# Interface mutations in an antibody Fv designed against a bacterial AraC-like DNA-binding protein

Target sequence: MQKNDKFNVNLERFAFLTGRSLSAFKRDFKKIFNETPNRWLIKRRLQEALFLIKEKKQRPTDIYIDLGFEDLSHFSFAFKKEFGISASSLS

Starting Fv: VH: EVQLQQSGPELVKPGASVKISCKASGYTFTSSSMNWMKQSPEKSLEWIGEIVLILDLITDNQKFKAKATLTVDKSSSTAYMQLKSLTSEDSAVYYCARNSGFYWGQGTSVTVSS VL: DIVLTQSPASLAVSLGQRATISCRASESVLDEGVDWLQWYQQKPGQPPKVLIYASSNLKSGVPARFSGSGSGTDFSLNIHPVEEDDIAMYFCQQNKNDVYTFGGGTKLEIK

Predicted complex (target, then binder):
């Protein structure tokens, strides 16, 4: 229930704002964006991280919290999984 | 969902070249990376290299640098690996894989026979 | 390159019992708070698939009877209870420093 609840609360909020149940929102979102809302949010946060590190020369340790990652290790793994190269290799 | 469709099996003679394709579908190709793996008949796995799309960079295993050339066609969401100067030691199943090995193609069998 | 040594190379286990597969790295795979060590399952005629990532994290959709443990250089994959569907090859893999290497593999059979 712990740290994953933060992402679930964000999705529930989006579902509520669209007047849908969480399940219906996830289904409709996948039809439109061809991926789940959770995956989409993670990818957006990682794209923002890429911009901050590559273009703004910011360090992973300075940005991961503001991007919504609860710890550096989760950020580091997600970044390499998405882009194929470690965030530290870019800085 | 994400799918990686590889080209079909190849039966080739020593000294020839082969080009294996790996077409991605199910979402946007533009920011992810593509890895290539070799699996020998004895089942051992070796990493050949990776195309890192955010840097337009190839990182490769030095062992395969003279053997394999990795390219990509972003417009068709297709990655390619060319193997040249084939010998019997190149007979293997070759896989493409993305998201650091979380998604794999079905494999392409290459058989080099005299 | 970081060498991964798996043991045993072959393992026969009775249904319902525990299988334990070891992976030892020639140097630490810990970096940025992550143990860069994955476990893969490969059934005949199929590509490998991830079971465990970053030493101990279960991939979504993988049965809870699979678990991973270890840090640094010594890692284990545990399967309990073993089921017939678990007959496969198992590989550890590391990707520290953006370089990938694999263990030699472990064949799991039901005795």
């Amino acid at each position: 229930m712990q740290k994953n609840d933060k992402f679930n609360v964000n999705l529930e909020r989006f579902a509520f704002l669209t007047g849908r149940s969480l399940s219906a929102f996830k289904r409709d979102f996948k039809k439109i964006f061809n991926e789940t809302p959770n995956r989409w949010l993670i990818k957006r946060r990682l794209q923002e991280a890429l911009f901050l590190i590559k273009e703004k020369k910011q360090r992973p340790t300075d940005i991961y919290i503001d991007l919504g990652f609860e710890d550096l290790s989760h950020f580091s793994f997600a970044f390499k999984k998405e882009f194929g190269i470690s965030a530290s290799s870019l800085s | 969902e994400v799918q990686l469709q590889q080209s079909g099996p190849e039966l080739v003679k020593p000294g020839a070249s082969v080009k294996i394709s790996c077409k991605a579908s199910g979402y946007t190709f533009t920011s992810s990376s593509m890895n290539w793996m070799k699996q020998s008949p004895e089942k051992s796995l070796e990493w050949i290299g990776e195309i890192v799309l955010i840097l337009d960079l190839i990182t490769d295993n030095q062992k395969f640098k003279a053997k394999a050339t990795l390219t990509v066609d972003k417009s068709s969401s297709t990655a390619y690996m060319q193997l040249k100067s084939l010998t019997s030691e190149d007979s293997a199943v070759y896989y493409c894989a993305r998201n650091s090995g979380f998604y794999w193609g079905q494999g392409t069998s290459v058989t080099v026979s005299s | 390159d970081i060498v991964l040594t798996q043991s045993p190379a072959s393992l026969a286990v009775s249904l319902g019992q525990r299988a334990t597969i070891s992976c030892r790295a020639s140097e630490s795979v810990l970096d940025e708070g992550v143990d860069w060590l994955q476990w893969y399952q490969q059934k005949p005629g199929q590509p490998p698939k991830v079971l465990i990532y970053a030493s101990s994290n279960l991939k979504s959709g993988v049965p809870a009877r699979f678990s991973g443990s270890g840090s640094g250089t010594d890692f284990s994959l545990n399967i309990h209870p073993v089921e017939e569907d678990d007959i496969a090859m198992y590989f550890c893999q590391q990707n520290k420093n953006d370089v990938y290497t694999f263990g030699g593999g472990t064949k799991l059979e039901i005795k």

The site on this AraC-like protein centres on a helix bearing Phe77, Lys80 and Lys81, and on the loop that follows, Gly84 to Ser86. Binder residues carry the prefix H: (heavy) or L: (light), target residues carry none, and numbering is sequential along each chain. All structures and outcomes are computed from predicted interfaces, not measured.

## H:G26E

H:Gly26, in CDR-H1, has no stable target contact. With glutamate here, the binder is predicted to bind better, and the variant becomes the running best. H:Glu26 also lacks a steady partner, so the benefit is probably indirect. H:Ser32 gains a hydrogen bond to the Glu82 backbone, while H:Ser31 releases Gln47 and H:Asn99 stops packing against Lys81.

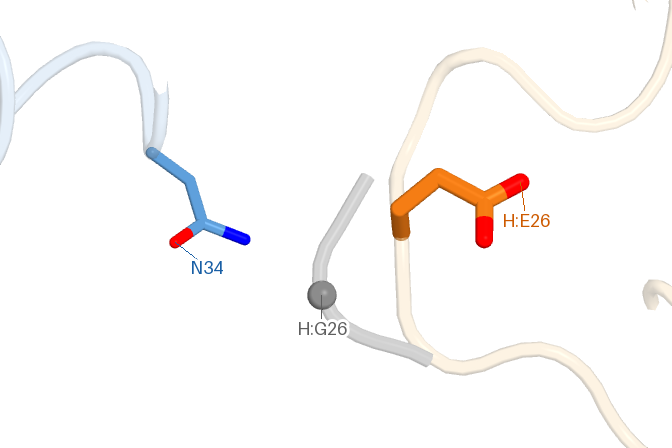
H:G26E near Asn34, with the old residue gray, the new one orange and the target blue. Here and below, any dashes link polar atoms that lie close in one sampled model; the discussion ignores those that don't recur across predictions.

## H:S100Y/H:Y103Q

In CDR-H3, H:Ser100 hydrogen-bonds to the Lys80 backbone and H:Tyr103 to Arg39. The predicted effect of this pair on binding is strongly negative. No reliable pose emerges; crowding by the new tyrosine and loss of the Arg39 bond are both plausible causes.

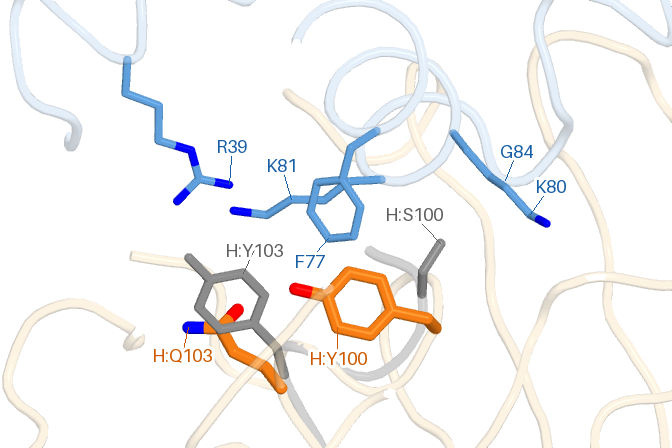
H:S100Y/H:Y103Q laid onto the earlier pose, with Arg39, Phe77, Lys80 and Lys81.

## H:F102D/L:N97E

H:Phe102, in CDR-H3, lies against Phe77 and Lys81, while L:Asn97, in CDR-L3, grazes Lys80. This variant is a far weaker predicted hit than the running best. It cannot be placed with confidence, and either new carboxylate could be responsible.

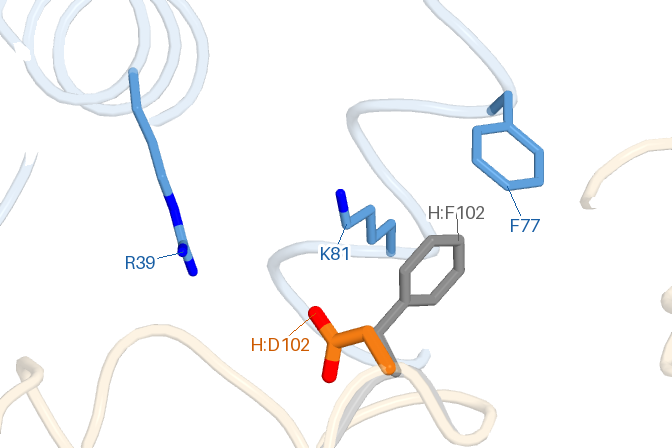
H:F102D laid onto the earlier pose, with Arg39, Phe77 and Lys81.

## H:F102D

Here only the ring contacting Phe77 and Lys81 is replaced. Modelling suggests that the binder loses much of its affinity. The pose is again uncertain, so this mutation alone suffices for a large loss, probably because a short, charged side chain cannot cover a nonpolar surface.

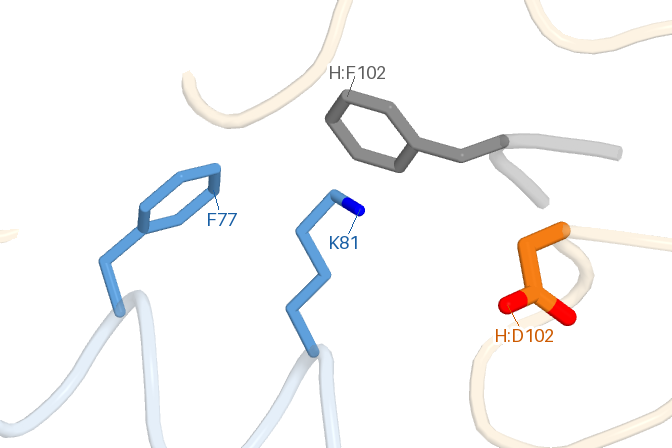
H:F102D with Phe77 and Lys81.

## H:S100T/L:G33Q

H:Ser100 bonds to the Lys80 backbone, and L:Gly33, in CDR-L1, only skims Ser73. Together the mutations improve predicted affinity, and both are carried forward. H:Thr100 trades the bond for packing against Lys80, L:Gln33 covers Leu72 and Ser73, and L:Asp98 adds a hydrogen bond to Ser86. Greater buried surface may explain the gain, though neither mutation is isolated.

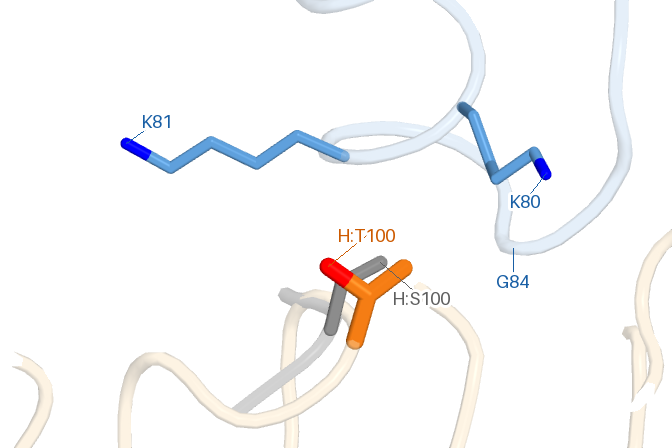
H:S100T with Lys80, Lys81 and Gly84.

## L:E32S/L:D98H

L:Glu32, in CDR-L1, packs against and hydrogen-bonds to Ser76 and Ser88. L:Asp98, in CDR-L3, forms a salt bridge with Lys80, touches Ile85 and bonds to Ser86 and Ser89. With both replaced, computed affinity worsens sharply. No dependable pose results, plausibly because two acids that organise this polar network disappear at once.

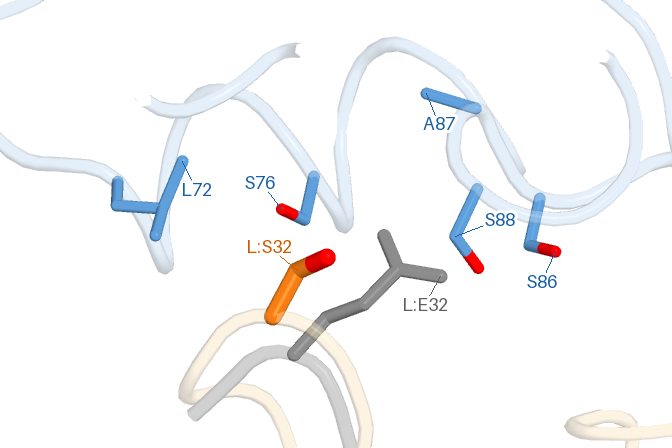
L:E32S with Leu72, Ser76, Ser86 and Ser88.

## H:I54F/L:N95A

H:Ile54, in CDR-H2, rests on Leu50 and Phe83 and makes a backbone hydrogen bond to Lys54; L:Asn95, in CDR-L3, makes one to Lys80. If both are mutated, the binder is expected to bind far worse. Its placement is unresolved. Phenylalanine may overfill the patch, or alanine may leave its loop less supported.

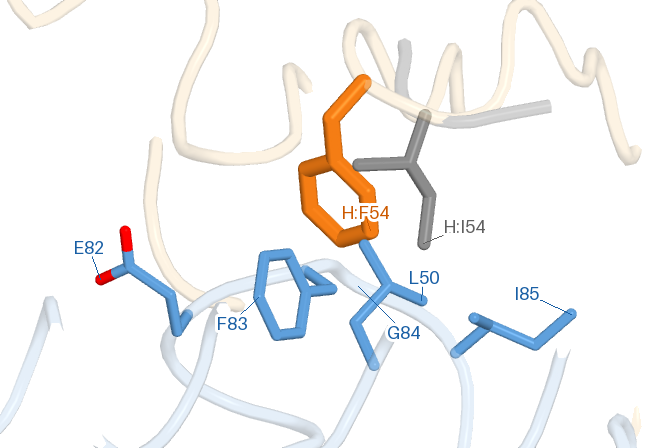
H:I54F laid onto the earlier pose, with Leu50, Phe83 and Ile85.

## H:S33N/L:Y53F

H:Ser33, in CDR-H1, brushes Glu82, Phe83 and Gly84, and L:Tyr53, in CDR-L2, leans on Phe77. The modelled effect on binding is strongly negative. Without a trustworthy pose, crowding by asparagine cannot be distinguished from loss of the tyrosine hydroxyl.

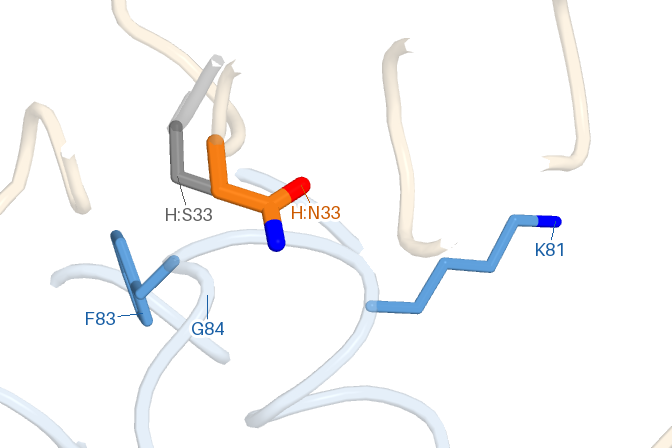
H:S33N laid onto the earlier pose, with Lys81, Phe83 and Gly84.

## H:S31E/L:N95I

H:Ser31, in CDR-H1, now bonds to Glu82 and touches Phe83, while L:Asn95 has its backbone bond to Lys80. The variant is a weaker predicted hit than the running best. H:Glu31 turns to Gln47, perhaps repelled by Glu82, and L:Ile95 keeps the backbone bond. Lys80 gains contacts, but L:Val34 and L:Ala54 leave Phe77 and H:Leu55 leaves Lys54, losses that may outweigh them.

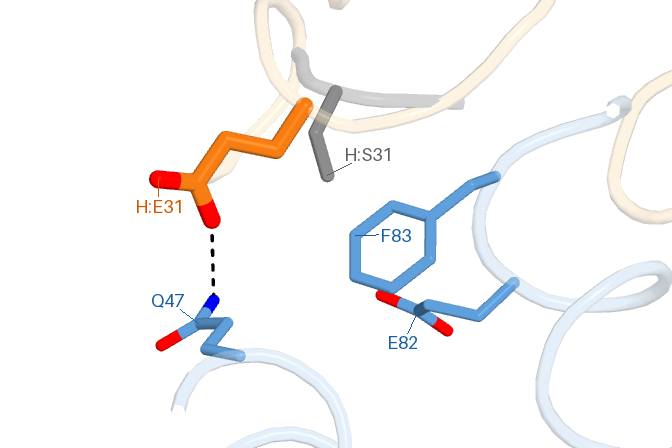
H:S31E with Gln47, Glu82 and Phe83.

## H:I54L

This mutation moves a branch in the residue contacting Leu50, Phe83 and Lys54. Modelling suggests that the binder loses affinity. Leucine still meets Leu50 and Phe83, but the backbone bond to Lys54 disappears and H:Leu55 parts from Leu90. Branching at the β-carbon may help position this loop.

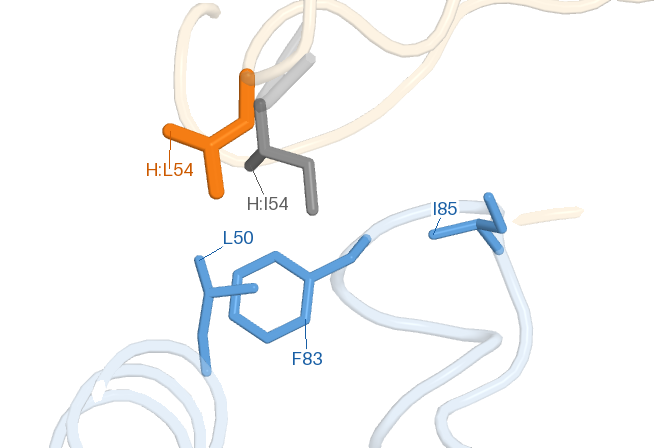
H:I54L with Leu50, Phe83 and Ile85.

## L:D31Q/L:E32D

In CDR-L1, L:Asp31 scarcely reaches Ser88, whereas L:Glu32 engages both Ser76 and Ser88. Introduced together, the mutations improve predicted affinity, giving a new running best. L:Gln31 lightly touches Lys80, Ser86 and Ser88, and L:Asp32 keeps only a hydrogen bond to Ser88. These sparser contacts do not explain the gain.

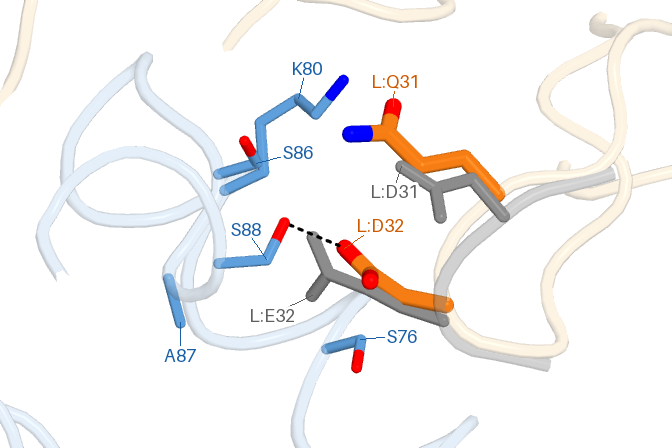
L:D31Q/L:E32D with Ser76, Lys80, Ser86 and Ser88.

## H:I54L/L:N95D

H:Ile54 covers Leu50 and Phe83, now without the Lys54 bond, and L:Asn95 retains its backbone bond to Lys80. With this pair, computed affinity worsens. L:Asp95 adds packing and a salt bridge with Lys80, yet H:Ser31 loses Glu82 and H:Leu55 again loses Leu90. The new charge pair apparently fails to offset the cost of leucine.

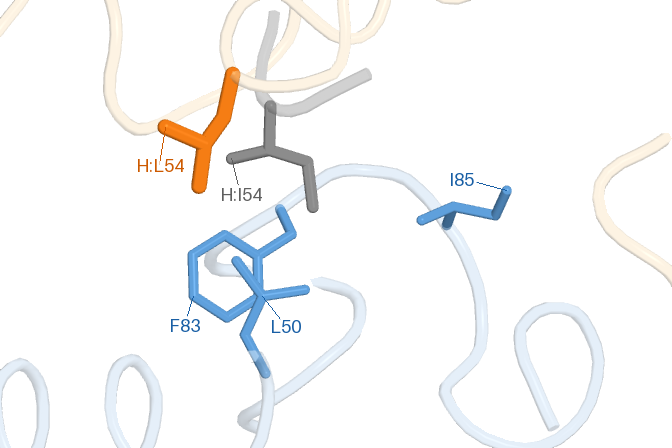
H:I54L beside Leu50, Phe83 and Ile85.

## H:S31Q/H:F102D

H:Ser31 bonds to Glu82, and H:Phe102 sits against Phe77 and Lys81. If both are replaced, the binder is predicted to bind worse. H:Gln31 switches to Gln47, H:Asp102 finds no lasting partner, and H:Glu50 leaves Gly84. L:Tyr53 reaches Lys81 and the Lys54 bond returns, but these gains seem insufficient to replace the ring.

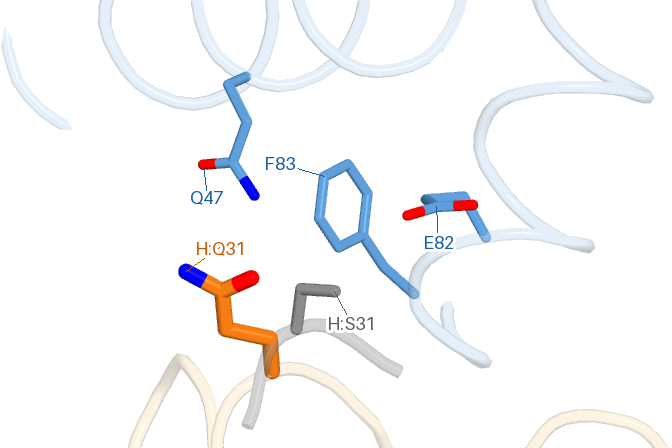
H:S31Q with Gln47, Glu82 and Phe83.

## H:S33N/H:F102L

H:Ser33 lies at the edge of Glu82 to Gly84, while H:Phe102 spans Phe77 and Lys81. This variant is a far weaker predicted hit than the running best. H:Asn33 presses on Gly84, and H:Leu102 reaches only Lys81. L:Val34 also loses Phe77, and H:Leu55 loses Leu90. Uncovering Phe77 probably contributes, although both variants containing H:Asn33 fare very poorly.

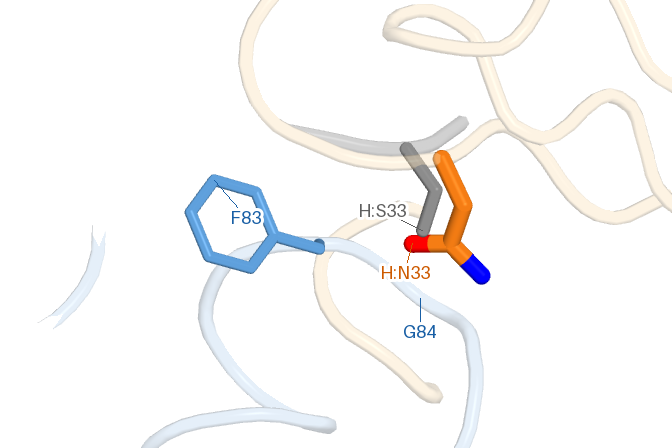
H:S33N with Phe83 and Gly84.

## H:S32Y/L:D98K

H:Ser32, in CDR-H1, now makes only a glancing contact with Glu82, while L:Asp98 pairs with Lys80 and holds the adjoining loop. Modelling suggests a large loss of affinity. No convincing pose is found. Lysine would be expected to repel Lys80, though the bulky tyrosine may also interfere.

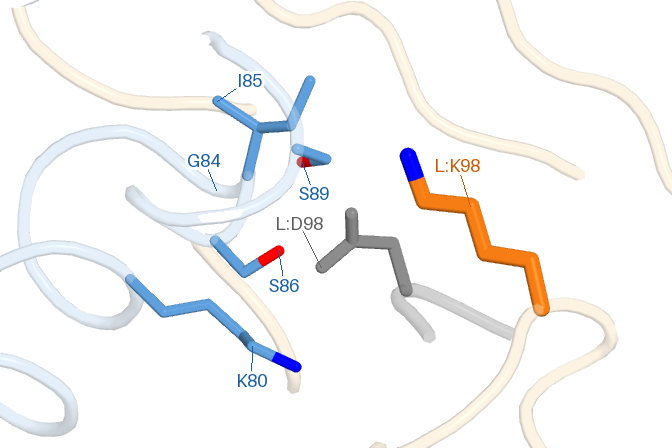
L:D98K laid onto the earlier pose, with Lys80, Ile85, Ser86 and Ser89.

## H:I54V/L:D98E

H:Ile54 contacts Leu50 and Phe83, and L:Asp98 contacts Lys80, Ile85, Ser86 and Ser89. With these mutations, predicted affinity is roughly conserved, and the running best is unchanged. Valine keeps both nonpolar partners, glutamate loses only Ser89, and L:Gln31 gains hydrogen bonds to Lys80 and Ser86. Preserved β-branching and charge probably account for the tolerance.

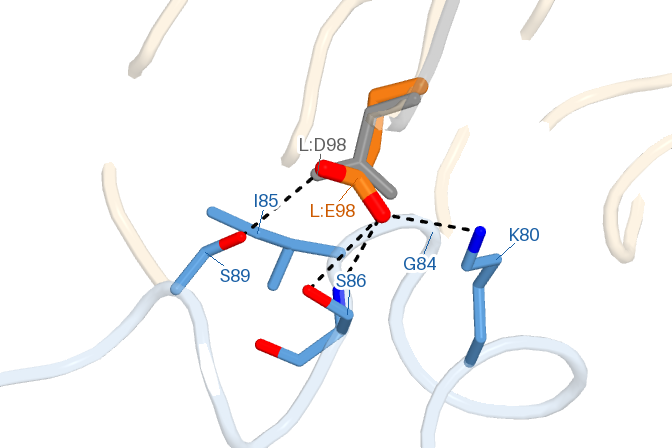
L:D98E with Lys80, Ile85, Ser86 and Ser89.

## H:G26E/H:S100T/L:D31Q/L:E32D/L:G33Q

The best design overall combines these mutations. It is predicted to bind far better than the starting Fv, with moderate confidence in the modelled interface.

Final Fv: VH: EVQLQQSGPELVKPGASVKISCKASEYTFTSSSMNWMKQSPEKSLEWIGEIVLILDLITDNQKFKAKATLTVDKSSSTAYMQLKSLTSEDSAVYYCARNTGFYWGQGTSVTVSS VL: DIVLTQSPASLAVSLGQRATISCRASESVLQDQVDWLQWYQQKPGQPPKVLIYASSNLKSGVPARFSGSGSGTDFSLNIHPVEEDDIAMYFCQQNKNDVYTFGGGTKLEIK

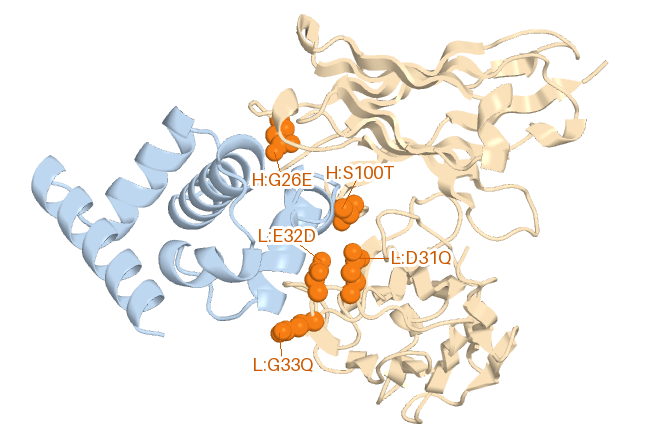
The final complex, with the target pale blue, the binder pale orange and side chains that differ from the start as orange spheres.

The predictions favour a binder that covers Phe77 and complements the charge of Lys80. Phe77 is best served by an aromatic ring at H:102, supported by L:Val34, L:Trp36, L:Tyr53 and L:Ala54. Lys80 calls for an acid at L:98, either aspartate or glutamate, alongside the backbone bond from L:Asn95. At Leu50 and Phe83, a β-branched aliphatic residue is preferred at H:54, with H:Leu55 reaching Leu90.

Around this core, the models favour H:Glu26, H:Thr100 together with L:Gln33, and L:Gln31 together with L:Asp32. They disfavour aspartate at H:102 and leucine at H:54. On the evidence of paired mutations only, they also advise against removing the acid at L:98, enlarging the serines at H:31 to H:33, and placing aromatic rings at H:54 or H:100.